Interviewer: A lone arginine sits among many acidic residues at this site on the target, a Regulator of ribonuclease activity B domain-containing protein from Gammaproteobacteria.

The target sequence is: MNWPNDSDGDVLRRLEESDFDFSKNYDVDFNIDFNNWPPSQEAIEILNKEYGGVEVYDPEDEYEGYLMFKINSLITYNLVVDTQSRVSILMKPYGGTCETWGVLH

The starting binder, a nanobody, is: EVQLLESGGGEVQPGGSLRLSCAASGFTVSDAHMSWYRQAPGKQREWVSVIYSSGRTRYAESVKGRFTISRDNAKNTLYLQMSSLRAEDTAVYYCAKILSIGAPYPDYWGQGTLVTVKP

This is the structural model for those sequences.
């Protein structure tokens, strides 16, 4: 695959290097970070309404706080870029941005 | 091959300033999410700051208003400007490239540069 030279392309390239099977569906994790922690309950409820299954990861010594949800899908560049963009627009009034994603494989 | 090399650490008085540098090779800094972490003696490594590929920045509460993350794309270098330094800022500081597979973890680390804030 000829992945773009950006942060999303880097993840896709690393998956390809590990013999990832792009023909299968996976639970794709999308992470939302916030300017201030914790996010409002309204932000969590809206994200849950749109995508469901929102998980809350509070800050720890090694990790910043974030929300996460999953989409079961084929992994494509367009999926990850479009999802991150739509979630960022949705969460912007609440100080949230979706700029990282991943998959357990 | 991705490499990250930190420099700029040293001894400083409380209230002083330092600028840390992280020279990157094997990738373009502006195409990546870049971060600083630190590890004080006897503690777990903790996140300090991030600059996303978009240019957006975030800071740990303990350093907000005192530290500034930045990058110089022409030099392919990440910076951490530290001001109003305190004894609790004493740590080895690590530059990191973020590549999330499953969670937003760093996947490449530098070797670290020691910052000592004397009492």
């Amino acid at each position: 695959m000829n992945w773009p030279n950006d942060s999303d392309g880097d993840v896709l390239r690393r998956l390809e290097e590990s013999d990832f099977d792009f023909s299968k569906n996976y639970d794709v994790d999308f992470n939302i970070d916030f300017n201030n922690w914790p996010p409002s309950q309204e932000a969590i409820e809206i994200l849950n309404k749109e995508y469901g299954g929102v998980e809350v990861y509070d800050p720890e010594d090694e990790y910043e706080g974030y929300l996460m949800f999953k989409i079961n899908s084929l992994i494509t560049y367009n999926l990850v870029v479009d999802t991150q963009s739509r979630v960022s627009i949705l969460m912007k009034p609440y100080g949230g941005t979706c700029e990282t994603w991943g998959v357990l494989h | 091959e991705v490499q990250l090399l930190e420099s700029g650490g040293g001894e400083v008085q409380p209230g002083g300033s330092l600028r840390l540098s992280c020279a990157a090779s094997g990738f373009t800094v502006s195409d990546a999410h870049m971060s600083w972490y630190r590890q004080a003696p006897g503690k777990q490594r903790e996140w300090v700051s991030v600059i996303y590929s978009s240019g957006r920045t975030r800071y740990a509460e303990s350093v907000k208003g005192r530290f500034t993350i930045s990058r110089d794309n022409a030099k392919n270098t990440l910076y951490l400007q530290m001001s109003s330094l305190r004894a609790e800022d004493t740590a080895v500081y690590y530059c990191a490239k973020i590549l999330s597979i499953g969670a937003p973890y760093p996947d490449y680390w530098g070797q670290g540069t020691l910052v000592t804030v004397k009492p």

Numbering runs sequentially along each chain, not by an antibody scheme. How are variants judged?

Designer: Every verdict on binding, like every structure, is computed rather than measured. Each variant is built on the best design so far, the reference, and compared with it.

Interviewer: What does methionine in place of Arg58 do in the binder's CDR2?

Designer: It is predicted to impair binding. Losing a positive charge may matter against an acidic site, but neither design can be placed reliably on the target.

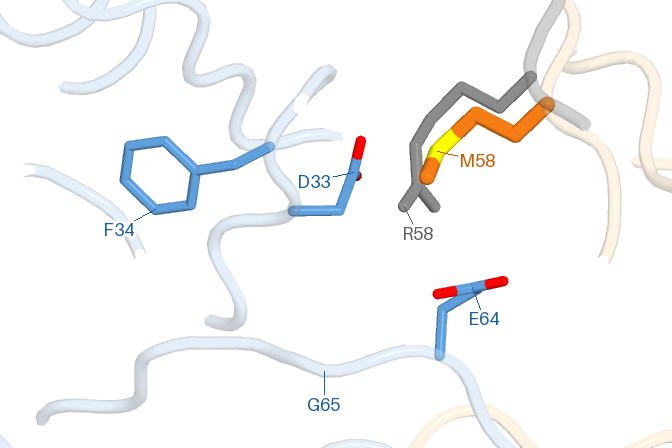
Methionine in place of Arg58 near target Asp33, Phe34 and Glu64, with the old side chain gray, the new one orange and target residues blue. In every panel, a dashed line is a polar contact in that particular model; only those that persist from model to model count as bonds in the text.

Interviewer: And serine in place of Arg56 in CDR2, with glycine in place of Tyr105 in CDR3?

Designer: The pair is predicted to be damaging. There are no trustworthy contacts to explain it, and neither replacement can be singled out.

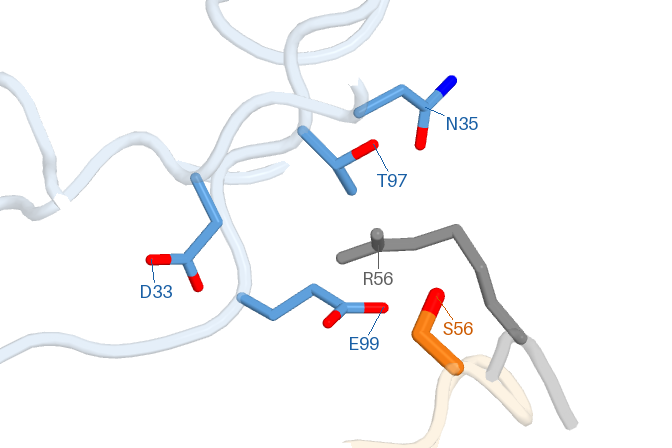
Serine in place of Arg56, near target Asp33, Thr97 and Glu99.

Interviewer: What about histidine in place of Pro104, in CDR3?

Designer: This too is predicted to impair binding, so the start remains the reference. Proline may usefully stiffen the loop, though the binding geometry is still uncertain.

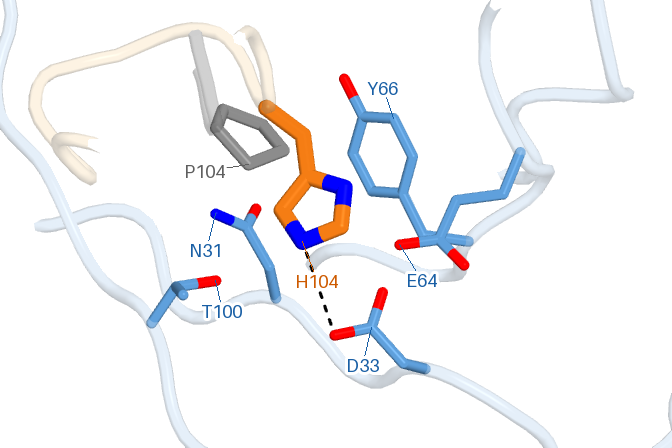
Histidine in place of Pro104, near target Asn31, Tyr66 and Thr100.

Interviewer: Take histidine in place of Asp31 in CDR1, with tyrosine in place of Arg58.

Designer: Together they are predicted to improve binding, and this variant becomes the reference. The complex is now well defined. Binder His31 rests against target Asn5 and Asp6, hydrogen-bonds to the Asn5 backbone and shares a backbone hydrogen bond with Ser7. Binder Tyr58 lies against target Asp33, Phe34 and Glu99, hydrogen-bonding to the glutamate. This variant alone cannot divide the credit.

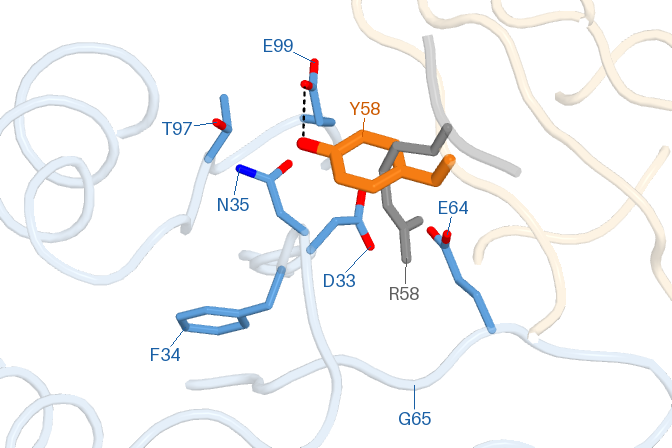
Tyrosine in place of Arg58, near target Asp33, Phe34 and Glu99.

Interviewer: How does serine in place of Gly102 fare in CDR3?

Designer: It is predicted to be severely damaging. The binder's glycine makes a backbone hydrogen bond with target Val103, while the serine variant has no dependable placement. So close an approach probably leaves little room for a side chain.

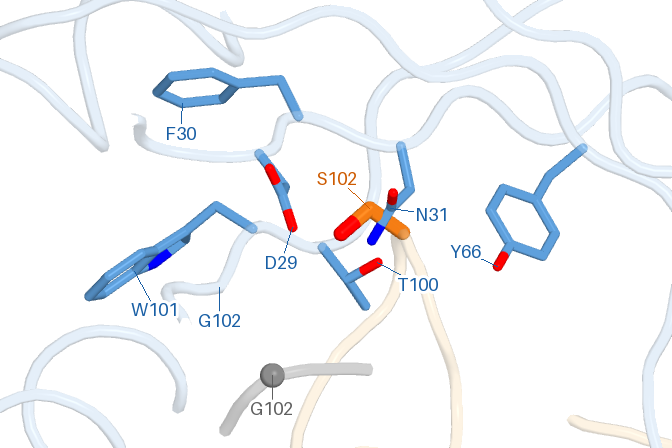
Serine in place of binder Gly102, overlaid on the reference pose near target Asn31, Trp101 and Gly102.

Interviewer: And leucine in place of Tyr52, in CDR2?

Designer: That is predicted to impair binding greatly. The tyrosine hydrogen-bonds to target Asp33 and Glu64 and sits against Asp33, Glu99 and Thr100. Leucine has neither the hydroxyl nor the flat ring, which may be why its complex is uncertain.

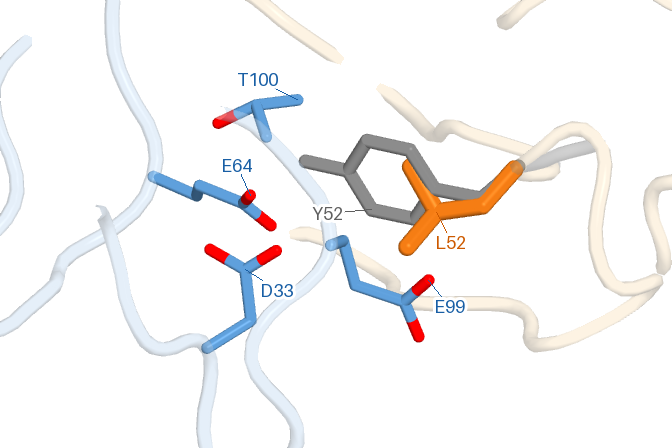
Leucine in place of Tyr52, overlaid on the reference pose near target Asp33, Glu64, Glu99 and Thr100.

Interviewer: What of glycine in place of Ser53 and arginine in place of Ser54, in the same loop?

Designer: Heavy damage to binding is predicted. The serines hydrogen-bond to target Ser7 and Glu99 respectively, and without them no clear arrangement emerges. Lost hydroxyls, added flexibility or arginine's bulk could each contribute.

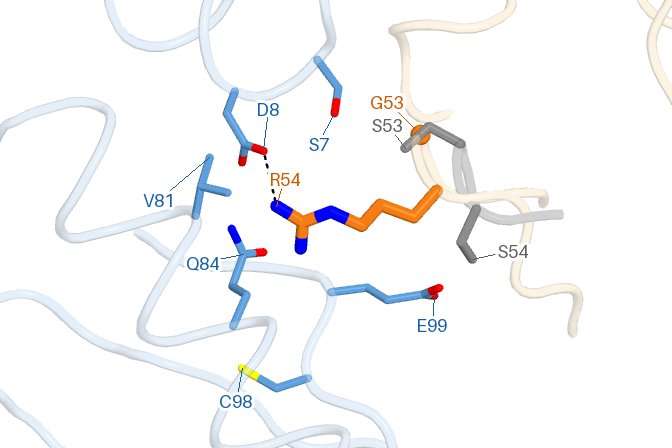
Glycine in place of Ser53 and arginine in place of Ser54, near target Ser7, Asp8 and Glu99.

Interviewer: Consider tyrosine in place of His31, with tryptophan in place of Leu99 in CDR3.

Designer: The combination is predicted to impair binding. In the reference, His31 engages target Asn5 through Ser7, and Leu99 leans on the target's helical Asp10, Val11 and Arg14. Larger rings may fit poorly, but the variant's position is too uncertain to tell.

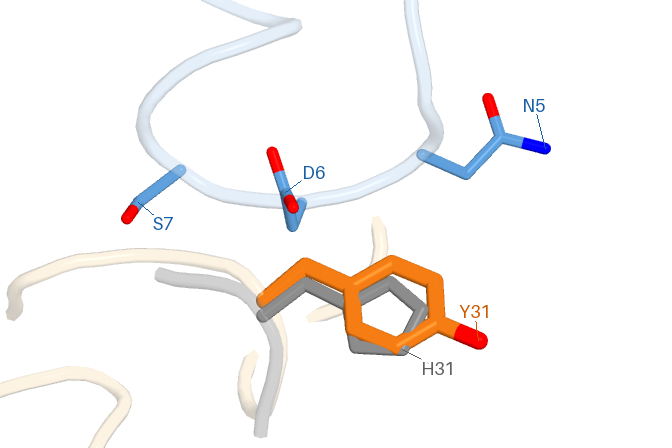
Tyrosine in place of His31, near target Asn5, Asp6 and Ser7.

Interviewer: What happens with arginine in place of Tyr105?

Designer: It is predicted to be highly advantageous and is carried into the reference. The tyrosine lies against target Tyr63, which the arginine only grazes, while binder Ser100 gains a hydrogen bond to the target's Trp101 backbone. These contacts hardly explain so large a gain, though positive charge may suit the acidic loop around Tyr63.

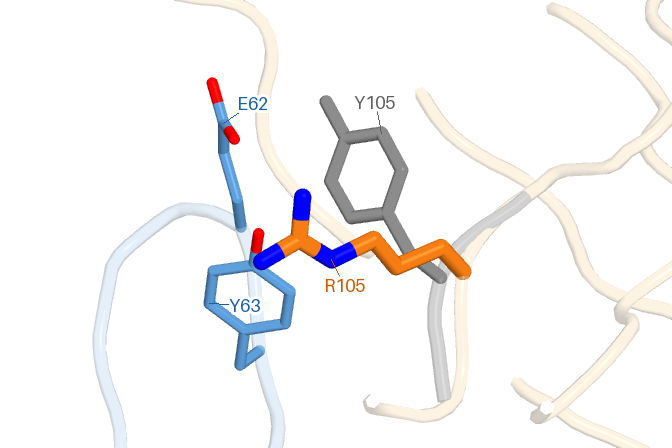
Arginine in place of Tyr105, near target Glu62 and Tyr63.

Interviewer: And arginine in place of Tyr58, restoring the starting residue?

Designer: This is predicted to improve binding greatly, making a new reference. Tyrosine touches target Asp33, Phe34 and Asn35 and hydrogen-bonds to Glu99. Arginine instead forms salt bridges with target Asp33 and Glu64 and a hydrogen bond to the Phe34 backbone, so charge pairing seems worth more here than ring packing. Binder His31 also trades its backbone bond with target Ser7 for a hydrogen bond to Asp10 and packing against both.

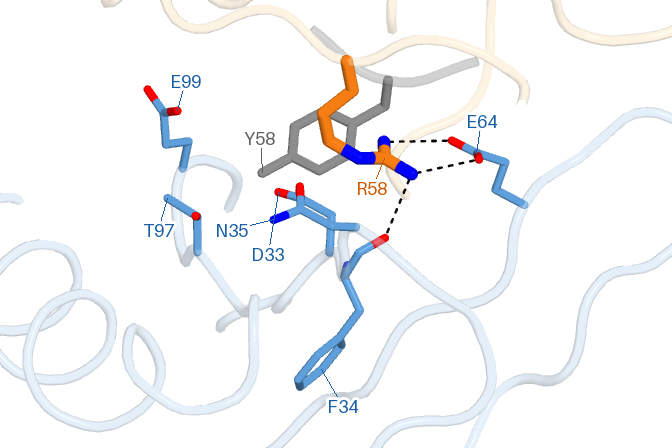
Arginine in place of Tyr58, near target Asp33, Phe34 and Glu64.

Interviewer: How about aspartate in place of His31, with leucine in place of Arg105?

Designer: They are predicted to be very damaging. The binder shifts, and its Asp31 offers only a backbone bond with target Ser7. In the current reference, Arg105 lies against target Tyr63 and Tyr66 and hydrogen-bonds to the Glu64 backbone, whereas leucine just contacts Glu62. Binder Arg45 also loses its salt bridge to target Glu62. Both replacements make the binder more negative, which plausibly hurts here.

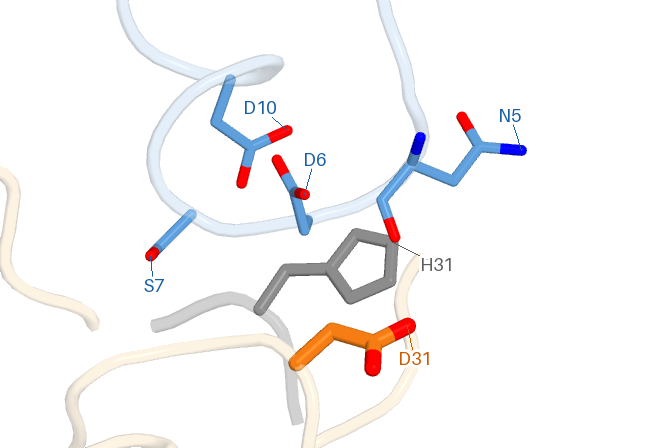
Aspartate in place of His31, near target Asn5, Asp6, Ser7 and Asp10.

Interviewer: And leucine in place of His31, with histidine in place of Arg58?

Designer: Binding is predicted to be sharply impaired. Leucine touches target Asn5 and makes a backbone bond with Ser7, but lacks histidine's hydrogen bonds to Asn5 and Asp10. Binder His58 hydrogen-bonds to target Glu64 and the Phe34 backbone, yet both salt bridges vanish. Either loss could be responsible.

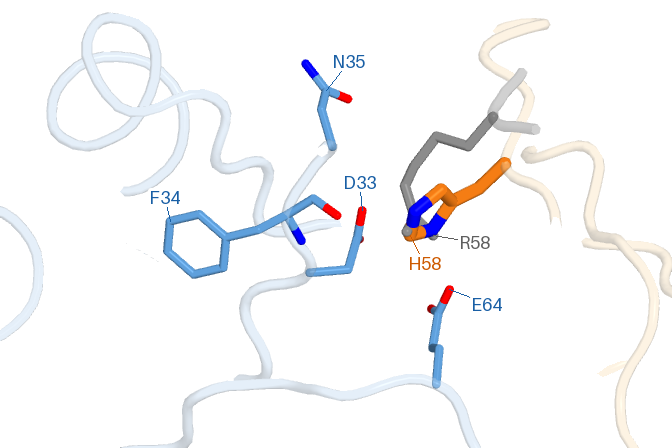
Histidine in place of Arg58, near target Asp33, Phe34 and Glu64.

Interviewer: What follows from asparagine in place of Tyr52 and threonine in place of Arg56?

Designer: These are predicted to be strongly damaging. Tyr52 hydrogen-bonds to target Asp33, while Arg56 forms salt bridges with target Asp33 and Glu99 and a hydrogen bond to Thr97. The shorter side chains may not reach those partners, although the variant yields no reliable complex.

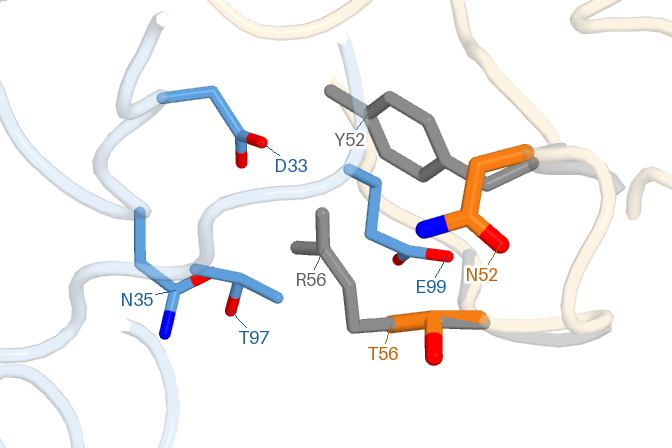
Asparagine in place of Tyr52 and threonine in place of Arg56, overlaid on the reference pose near target Asp33, Thr97 and Glu99.

Interviewer: What about isoleucine in place of Ser54?

Designer: It is predicted to be tolerated, with no clear gain, so the reference keeps serine. A hydrogen bond to target Glu99 gives way to packing against it. Binder Arg56 loses its salt bridge to target Asp33, but new contacts, from binder Tyr52 to target Thr97 and binder Arg58 to target Asn35, may compensate.

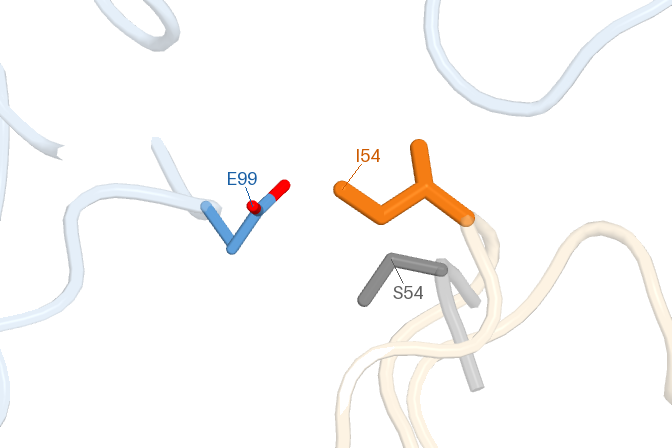
Isoleucine in place of Ser54, near target Glu99.

Interviewer: And aspartate in place of His31 on its own?

Designer: Alone, it is predicted to impair binding severely, which isolates the value of His31. Histidine contacts target Asn5, Asp6, Ser7 and Asp10, while with aspartate the binder has no convincing placement. Repulsion from the two target aspartates is a likely reason.

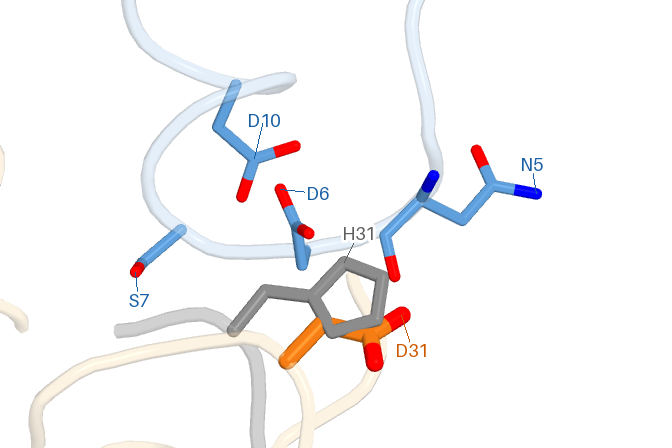
Aspartate in place of His31, beside target Asn5, Asp6, Ser7 and Asp10.

Interviewer: How does arginine in place of His33 fare in CDR1?

Designer: It is predicted to be highly damaging. Arginine gains a salt bridge with target Asp33 but gives up histidine's hydrogen bond to the target's Glu99 backbone and its contact with Thr100. Binder Gln44 also parts from target Asp61. Local fit apparently outweighs added charge here.

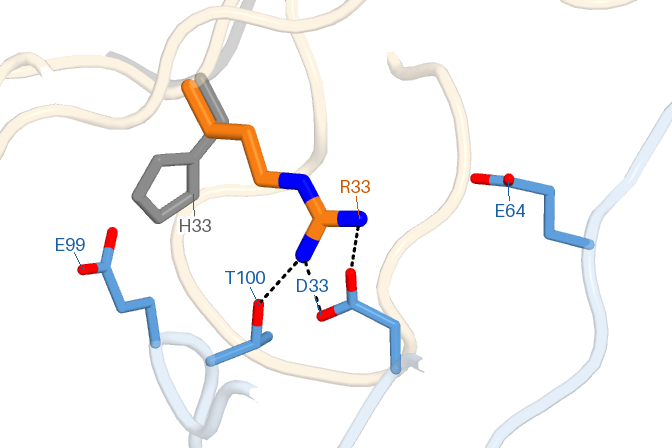
Arginine in place of binder His33, near target Asp33, Glu99 and Thr100.

Interviewer: Which design ranks highest overall?

Designer: The one with histidine in place of Asp31 and arginine in place of Tyr105, with Arg58 as at the start. It is predicted to bind far better than the starting nanobody.

Its sequence is: EVQLLESGGGEVQPGGSLRLSCAASGFTVSHAHMSWYRQAPGKQREWVSVIYSSGRTRYAESVKGRFTISRDNAKNTLYLQMSSLRAEDTAVYYCAKILSIGAPRPDYWGQGTLVTVKP

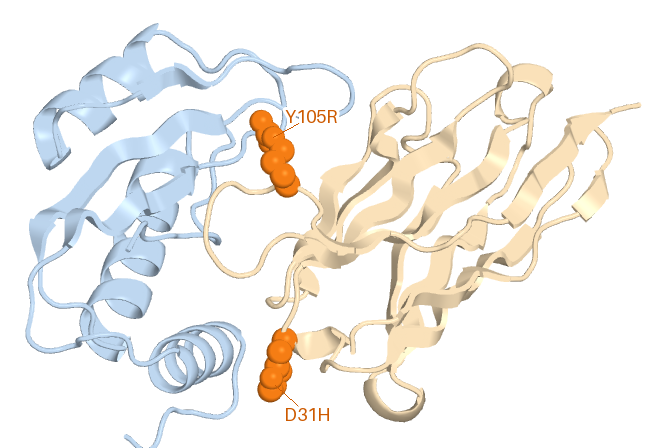
The whole final complex, with the target pale blue, the binder pale orange and side chains that differ from the start as orange spheres.

Interviewer: So what does this target want from a binder?

Designer: The predictions favor well-placed positive charges and hydrogen-bond donors. In CDR2, that means arginine at 58, and probably at 56, facing target Asp33, Glu64 and Glu99, with tyrosine at 52. Position 54 accepts serine or isoleucine. In CDR1, they favor histidine at both 31 and 33. In CDR3, they favor glycine at 102 for a close backbone approach, proline at 104, and arginine at 105 beside target Tyr63 and Tyr66.

They disfavor an acid at binder position 31, a side chain even as small as serine at 102, leucine at 52 and loss of the charge at 58. Arginine at 33 is also disfavored, so even on this acidic surface a positive charge appears to help only where the side chain fits.